# Mutating an antibody Fv against a Zobellviridae coil-containing protein

A helical lysine stands out at this site, meeting an aspartate, a threonine and aromatic rings from the starting antibody. It belongs to the target, a coil-containing protein from an unclassified Zobellviridae virus, possibly represented here by one domain.

Target sequence: MATSKITMAHAQGISGYDANGVRFGVFHGQIVDLKKTPSGCNIILETGEKISMDMCFNRLGKILKDTRGQ

Starting Fv: VH: EVQLVQSGGDLVQPGGSLRLSCAVSGFTFSSYSMTWVRQAPGRGLEWVSLITTASVTYYADSVKGRFTISRDNSKNTLYLQMNSLRVEDTAVYYCARRLRLFSPRGNGGYWGQGTLVTVSS VL: DIQMTQSPSALSASVGDRVTITCQASQDILTFLNWYQQKPGKAPKLLIYDASKLETGVPSRFSGGGSGTDFTFTISSLQPEDIATYYCHQGVSAEETFGQGTKVELK

Predicted complex (target, then binder):
Amino acid sequence: MATSKITMAHAQGISGYDANGVRFGVFHGQIVDLKKTPSGCNIILETGEKISMDMCFNRLGKILKDTRGQ
Amino acid sequence: EVQLVQSGGDLVQPGGSLRLSCAVSGFTFSSYSMTWVRQAPGRGLEWVSLITTASVTYYADSVKGRFTISRDNSKNTLYLQMNSLRVEDTAVYYCARRLRLFSPRGNGGYWGQGTLVTVSS
Amino acid sequence: DIQMTQSPSALSASVGDRVTITCQASQDILTFLNWYQQKPGKAPKLLIYDASKLETGVPSRFSGGGSGTDFTFTISSLQPEDIATYYCHQGVSAEETFGQGTKVELK
């Protein structure tokens, strides 16, 4: 199984690969919820869509906060 | 200037229905998630509902199945349809723009002035 | 759901006193914590967002701190206009939650 990762982070959003190796890109403004899970966290979008990450909640949350609105 | 202008509060009997409105100006309404928050007399703030920019909805357990949040982006208006009202739904209801999780600096909290809903026989 | 517990529920203080209110989250919420002020008959007013950042126009006597599960809100020198109820709030979850409130009164 592919390990999730962030490949690009900038003021408007992030892109990378989810826990299943699927490419994604999201703007910070699309995110409605960040849910901690036993295996990492889920990014929940305004559409109800979910990006499953096997990255630690604190690490992902910090990346998102550090790259927002500069 | 940002304004959230509320209307629709009333005195209703238990089992009745009421529709609250929140007319928005001063920001791009369609770009923000919106919330309802209520406050029973002498009590604290209680989150009620959220609607996303894609009209995905979330509800507090205490109101699920009875309340429906909706939005009309062409009219810049947020609604709360309240059915099967109970005495414990008596509160001042506020509409608010949800703070974005990862918002740019300088974004303010914007709330309506509140509208009183009284459920009593 | 994420529960928010404030302490104390009420306090009395004199003008010029330092006032401290604490808030504890039932799970780690990083710095996704806000502080609101509410005066009787008025809508809540956002004072602090992201745990420690002052909202535009908020006096510098207000401050916030903490991360994870334990947060503090401080008024460095209480003014008469600061008499209000203060709420902590988390919005990291779609199901947002508020603390039960802390009423600040003049002694």

All structures and effects on binding come from computational prediction, not experiment. HC and LC mark the antibody's heavy and light chains, each numbered sequentially. Each variant is built on and compared with the reference, the best design up to that point.

## HC T52→S, HC R98→L and LC L30→F

These mutations are evaluated together for binding, and the predicted call is unfavorable. In the reference, HC T52 and HC R98 hydrogen-bond to the backbone of target E46 and V32 respectively, and LC L30 rests against target N58 and G61. The variant cannot be placed reliably, so the cause is unclear, though leucine cannot replace arginine's side-chain hydrogen bond.

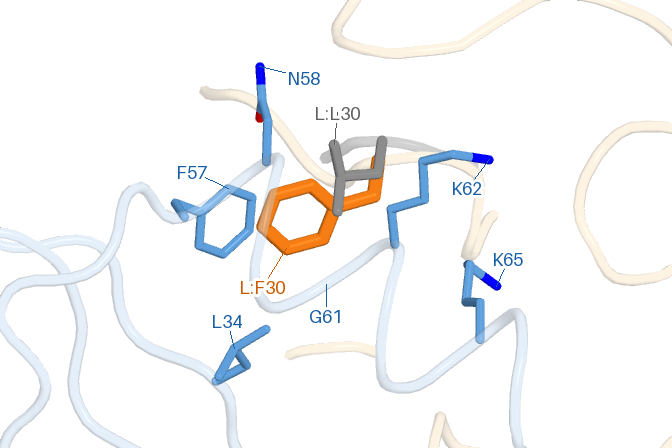
LC L30→F laid onto the earlier pose near target N58 and G61, with the old side chain gray, the new one orange and target residues blue. These views use one predicted model apiece and draw its polar contacts as dashes; only those that persist from model to model count as bonds in the text.

## LC V92→L

The predicted interaction with the LC V92→L variant benefits. Valine makes a backbone hydrogen bond with target L34, whereas the longer leucine reaches target F57, plausibly a good hydrophobic partner. LC D28 also gains contact with that ring, and HC L101 with target V32. This variant becomes the reference.

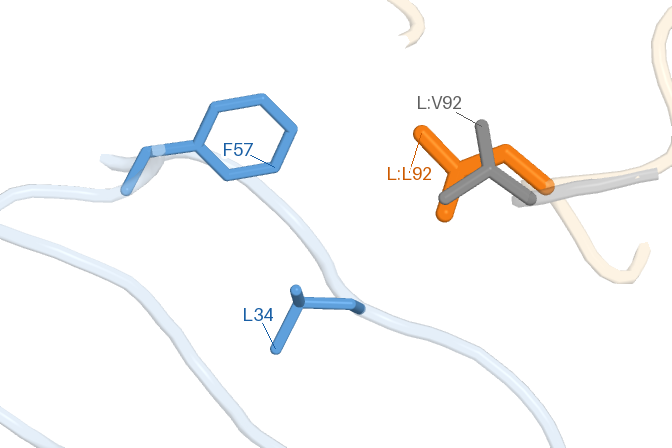
LC V92→L beside target L34 and F57.

## HC F102→Y

Variant HC F102→Y is predicted to be strongly affinity-lowering. The phenylalanine in CDR-H3 nestles among target H28, I31, L64, K65 and R68. No dependable pose emerges with tyrosine, whose hydroxyl may be hard to accommodate in these surroundings. The reference stays.

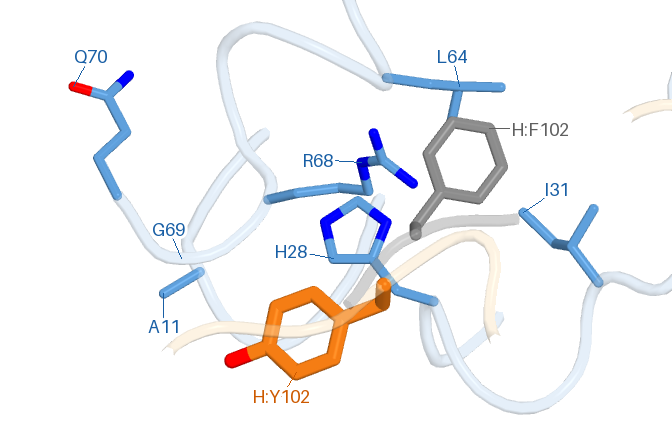
HC F102→Y among target H28, I31, L64 and R68.

## HC T52→I and HC A54→N

This variant is expected to bind much less strongly than the reference. Isoleucine lacks the hydroxyl that HC T52 can offer the target E46 backbone, and asparagine puts a larger, polar group where HC A54 meets target T47. The pose is uncertain, and either mutation could be responsible.

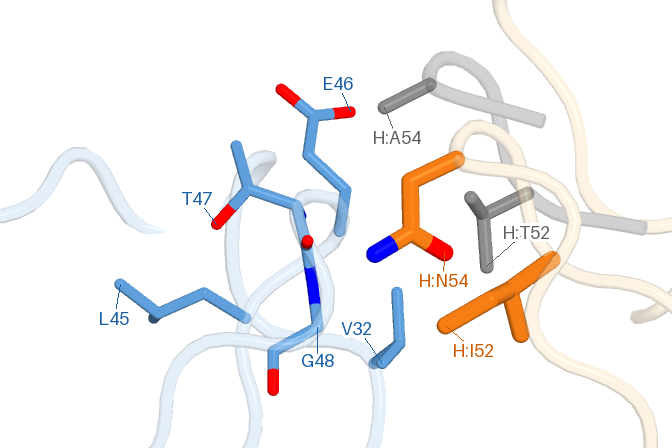
HC T52→I and HC A54→N near target E46 and T47.

## LC L92→F and LC A94→L

For this pair, the computed call on binding is strongly unfavorable. In the reference, LC L92 touches target F57, while LC A94 lies against target D33 and bonds to it through its own backbone. Enlarging both may crowd CDR-L3, but there is no reliable pose to confirm this.

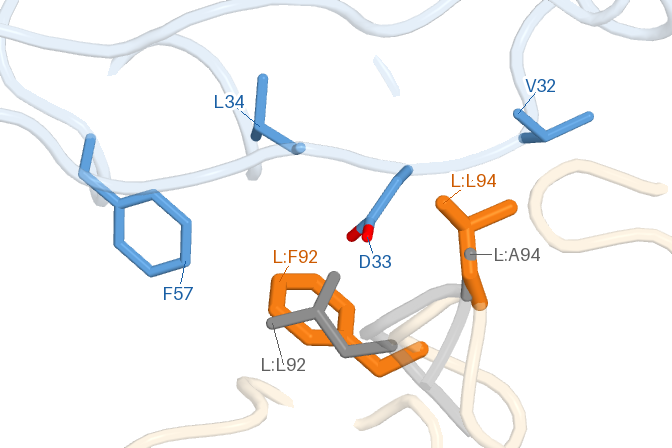
LC L92→F and LC A94→L near target D33 and F57.

## LC D28→E

The modelled interaction benefits from LC D28→E. Aspartate touches target F57 and hydrogen-bonds to target N58. Glutamate gives up that bond and lies against both residues, so its extra methylene may improve the fit. The mutation is carried forward.

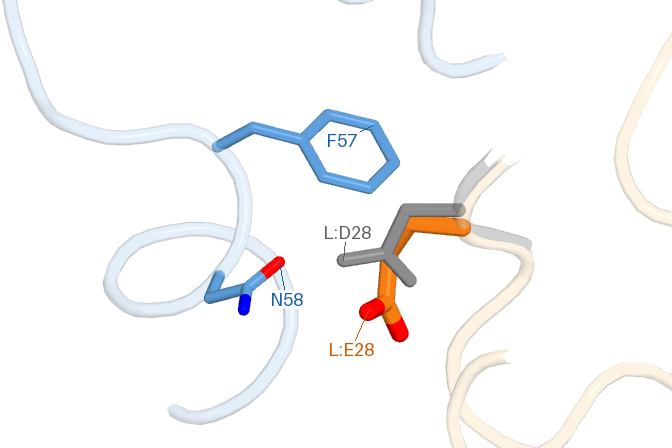
LC D28→E beside target F57 and N58.

## HC V56→S, HC F102→T and LC L30→I

This combination is predicted to lower affinity sharply. HC S56 trades contact with target T47 for a hydrogen bond to the target E46 backbone. HC T102 bonds to target H28 but no longer reaches I31 or K65, and LC I30 loses target G61. Hydrogen bonds from HC S33 to target E46 and LC S93 to target K35 also disappear. The new bonds apparently cannot offset these losses.

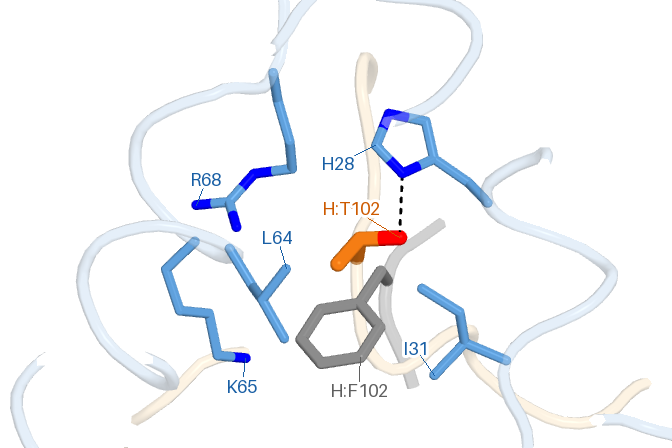
HC F102→T among target H28, I31, L64, K65 and R68.

## LC L92→S

The LC L92→S variant is expected to bind far more weakly than the reference. Leucine now only grazes target V32, D33, L34 and F57, and serine keeps just faint contact with D33 and L34. Such light contacts hardly explain the size of the drop, although leucine may help shape the loop.

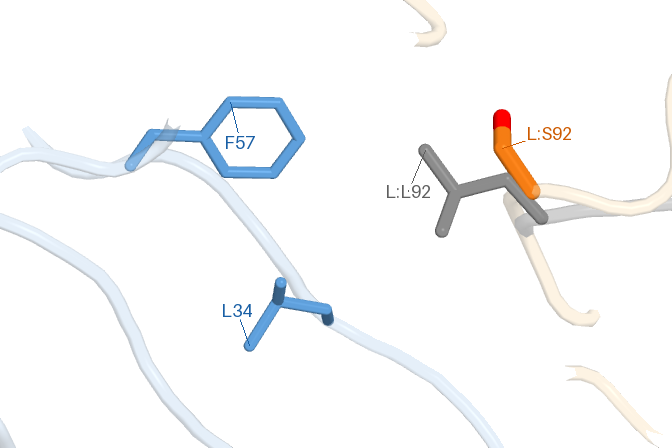
LC L92→S near target L34 and F57.

## HC L50→F and LC F32→Y

The predicted call on these mutations is strongly unfavorable. In the reference, HC L50 brushes target V32 and LC F32 leans on target K65. Both replacements add bulk, which may not fit, but the variant has no trustworthy pose and their effects cannot be separated.

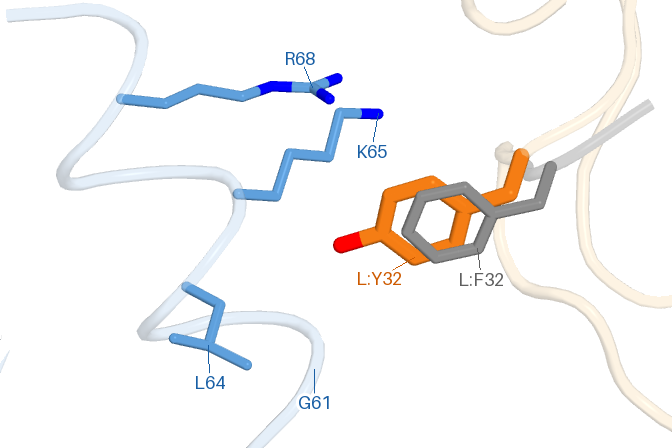
LC F32→Y near target G61, L64, K65 and R68.

## LC L92→R

The predicted interaction suffers with LC L92→R. In place of leucine's light contacts, arginine forms a salt bridge with target D33, bonds to the L34 backbone and lies against F57. LC S93 also gains a bond to target D33. However, arginine's charge sits near target K35, and repulsion or the cost of shedding water may outweigh these gains.

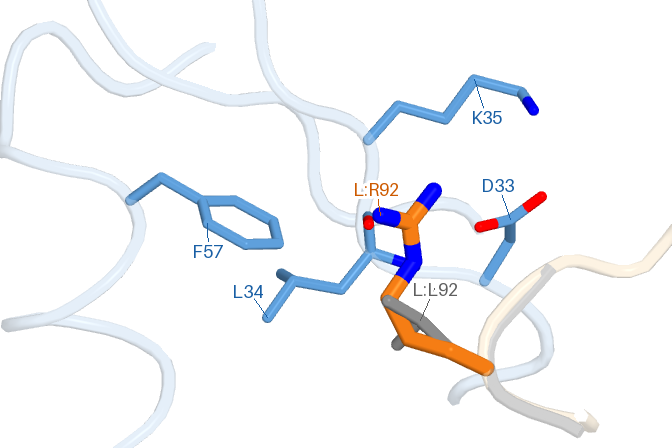
LC L92→R among target D33, L34, K35 and F57.

## HC T53→H

Variant HC T53→H is computed to be affinity-lowering. Threonine hydrogen-bonds to target E46 through both backbone and side chain. Histidine keeps the backbone bond, but its ring merely rests against the glutamate, suggesting that a small hydroxyl serves this carboxylate better.

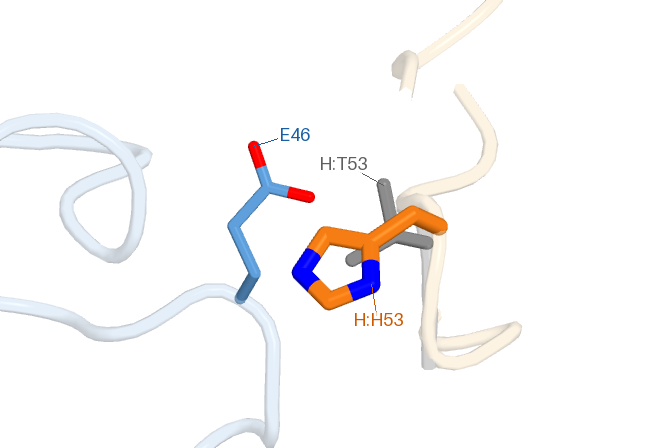
HC T53→H beside target E46.

## HC S33→Y, HC L101→V and LC A94→K

This variant is predicted to bind much less strongly than the reference. There, HC S33 bonds to target E46, HC L101 covers target I31, V32 and D33, and LC A94 adjoins target D33. The variant's placement is unresolved. Tyrosine's bulk, valine's shorter reach or a new positive charge near target K35 could each contribute.

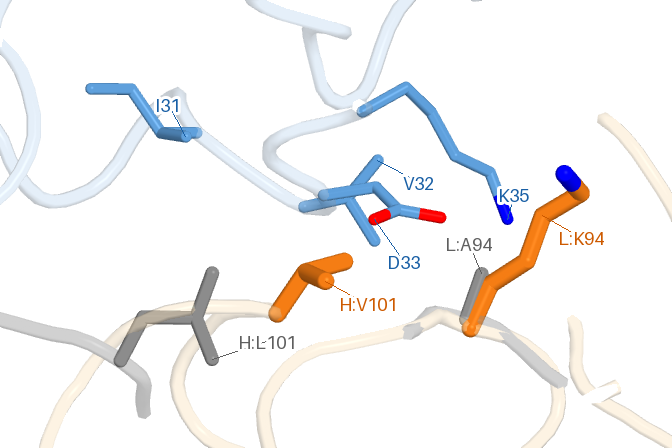
HC L101→V and LC A94→K laid onto the earlier pose near target I31, V32, D33 and K35.

## HC P104→S and LC A94→V

The computed call on this pair is favorable. LC V94 keeps alanine's backbone bond to target D33 and shifts its side-chain contact to target V32, a natural hydrophobic match. HC S104 skims target R68, where proline had no steady contact. LC E95 gains a salt bridge with target K35, though it also nears the like-charged D33, while HC S33 and the HC T53 backbone lose bonds to target E46. Neither mutation can be credited alone, and both enter the reference.

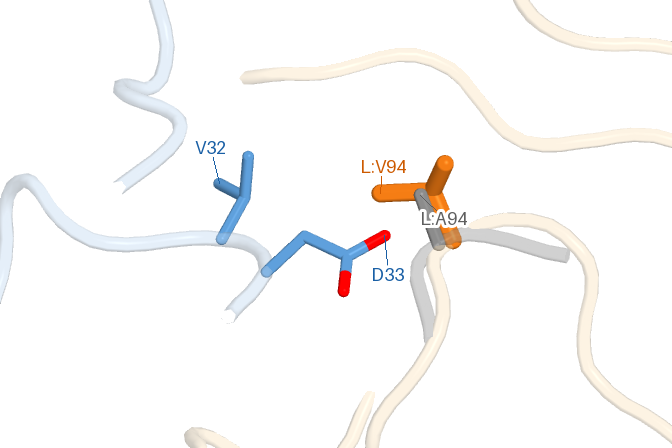
LC A94→V beside target V32 and D33.

## HC V56→T and HC F102→Y

The modelled interaction suffers badly with these mutations. HC T56 keeps valine's contact with target T47 and adds bonds to the backbone of target E46 and T47. HC Y102 stays against target H28, I31, L64 and K65 but loses both phenylalanine's contact and its backbone bond with target R68. Given the earlier single mutation, tyrosine is the likelier cause.

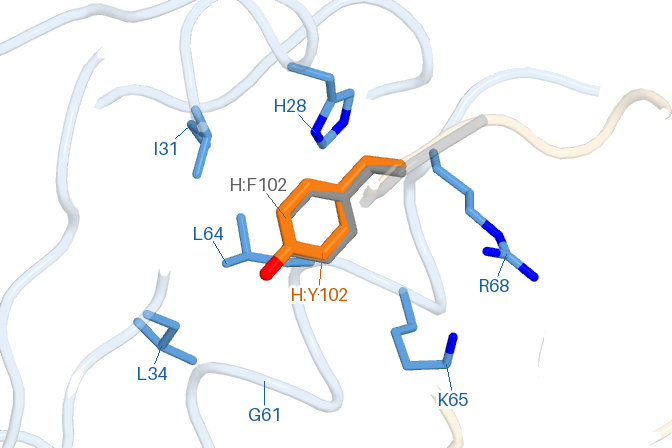
HC F102→Y with target H28, I31, L64, K65 and R68.

## HC F102→Y and LC E55→Q

This pair is predicted to be strongly affinity-lowering. LC position 55 makes no steady target contact with either residue. HC Y102 touches target H28, I31, L64 and R68, but loses target K65 and the backbone bond to R68. Its hydroxyl again finds no target partner.

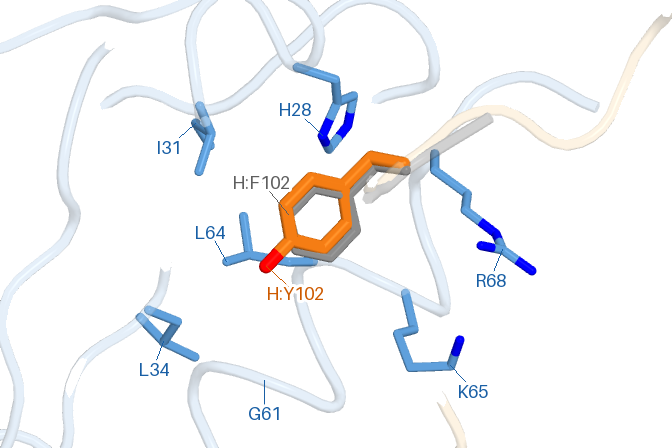
HC F102→Y amid target H28, I31, L64, K65 and R68.

## HC F102→Y, HC R105→V and LC F32→D

This variant is expected to bind more strongly than the reference. HC Y102 now hydrogen-bonds to target H28 and touches L64, K65 and R68, giving up I31 and the backbone bond to R68. LC D32 loses phenylalanine's contact with target K65. HC V105 grazes target G69, where arginine had no steady contact, and HC R100 settles against target R68 despite their like charges.

Removing the LC F32 ring may give tyrosine room, and the lower positive charge may suit this basic patch. Neither idea is tested separately. All three mutations are kept.

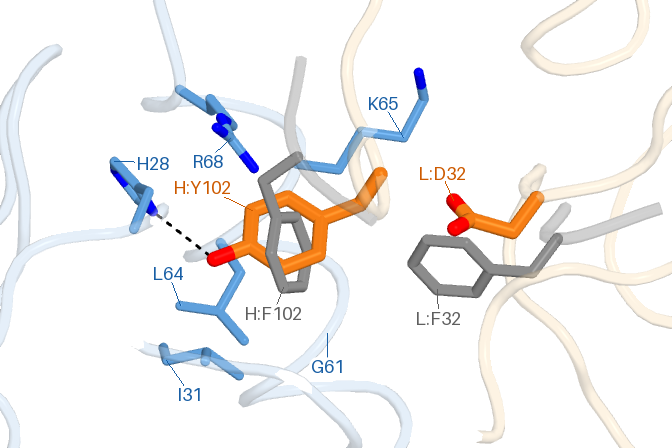
HC F102→Y and LC F32→D near target H28, L64, K65 and R68.

## The resulting design

The best design overall carries HC F102→Y, P104→S and R105→V with LC D28→E, F32→D, V92→L and A94→V. It is predicted to bind far better than the starting Fv, with a confidently modelled interface.

Final Fv: VH: EVQLVQSGGDLVQPGGSLRLSCAVSGFTFSSYSMTWVRQAPGRGLEWVSLITTASVTYYADSVKGRFTISRDNSKNTLYLQMNSLRVEDTAVYYCARRLRLYSSVGNGGYWGQGTLVTVSS VL: DIQMTQSPSALSASVGDRVTITCQASQEILTDLNWYQQKPGKAPKLLIYDASKLETGVPSRFSGGGSGTDFTFTISSLQPEDIATYYCHQGLSVEETFGQGTKVELK

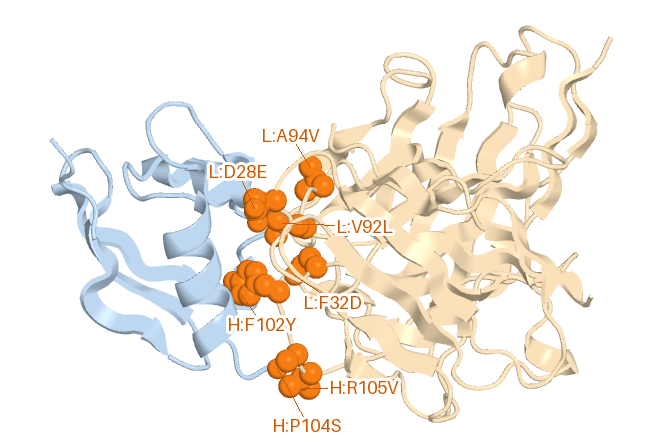
The final complex, with the target pale blue, the binder pale orange and side chains that differ from the start as orange spheres.

## What the target wants from a binder

The predictions favor an aromatic ring at HC 102, against target H28, L64, K65 and R68. Phenylalanine is the safer choice, as tyrosine succeeds only alongside HC V105 and LC D32. Target K65 also takes a salt bridge from LC D50 and a hydrogen bond from LC T31.

Around target V32 and F57, the favored designs use moderate aliphatic side chains: leucine at HC 101, LC 30 and LC 92, and valine at LC 94, with glutamate at LC 28. HC R98 bonds to the target V32 backbone, while LC S93 and E95 supply polar partners for target K35. Target E46 is served by the small hydroxyls of HC T52 and T53.

The predictions argue against serine or arginine at LC 92, histidine at HC 53 and, less certainly, added bulk elsewhere around target E46. They also caution against chasing extra hydrogen bonds or salt bridges, since several variants gain them and are still expected to bind more weakly.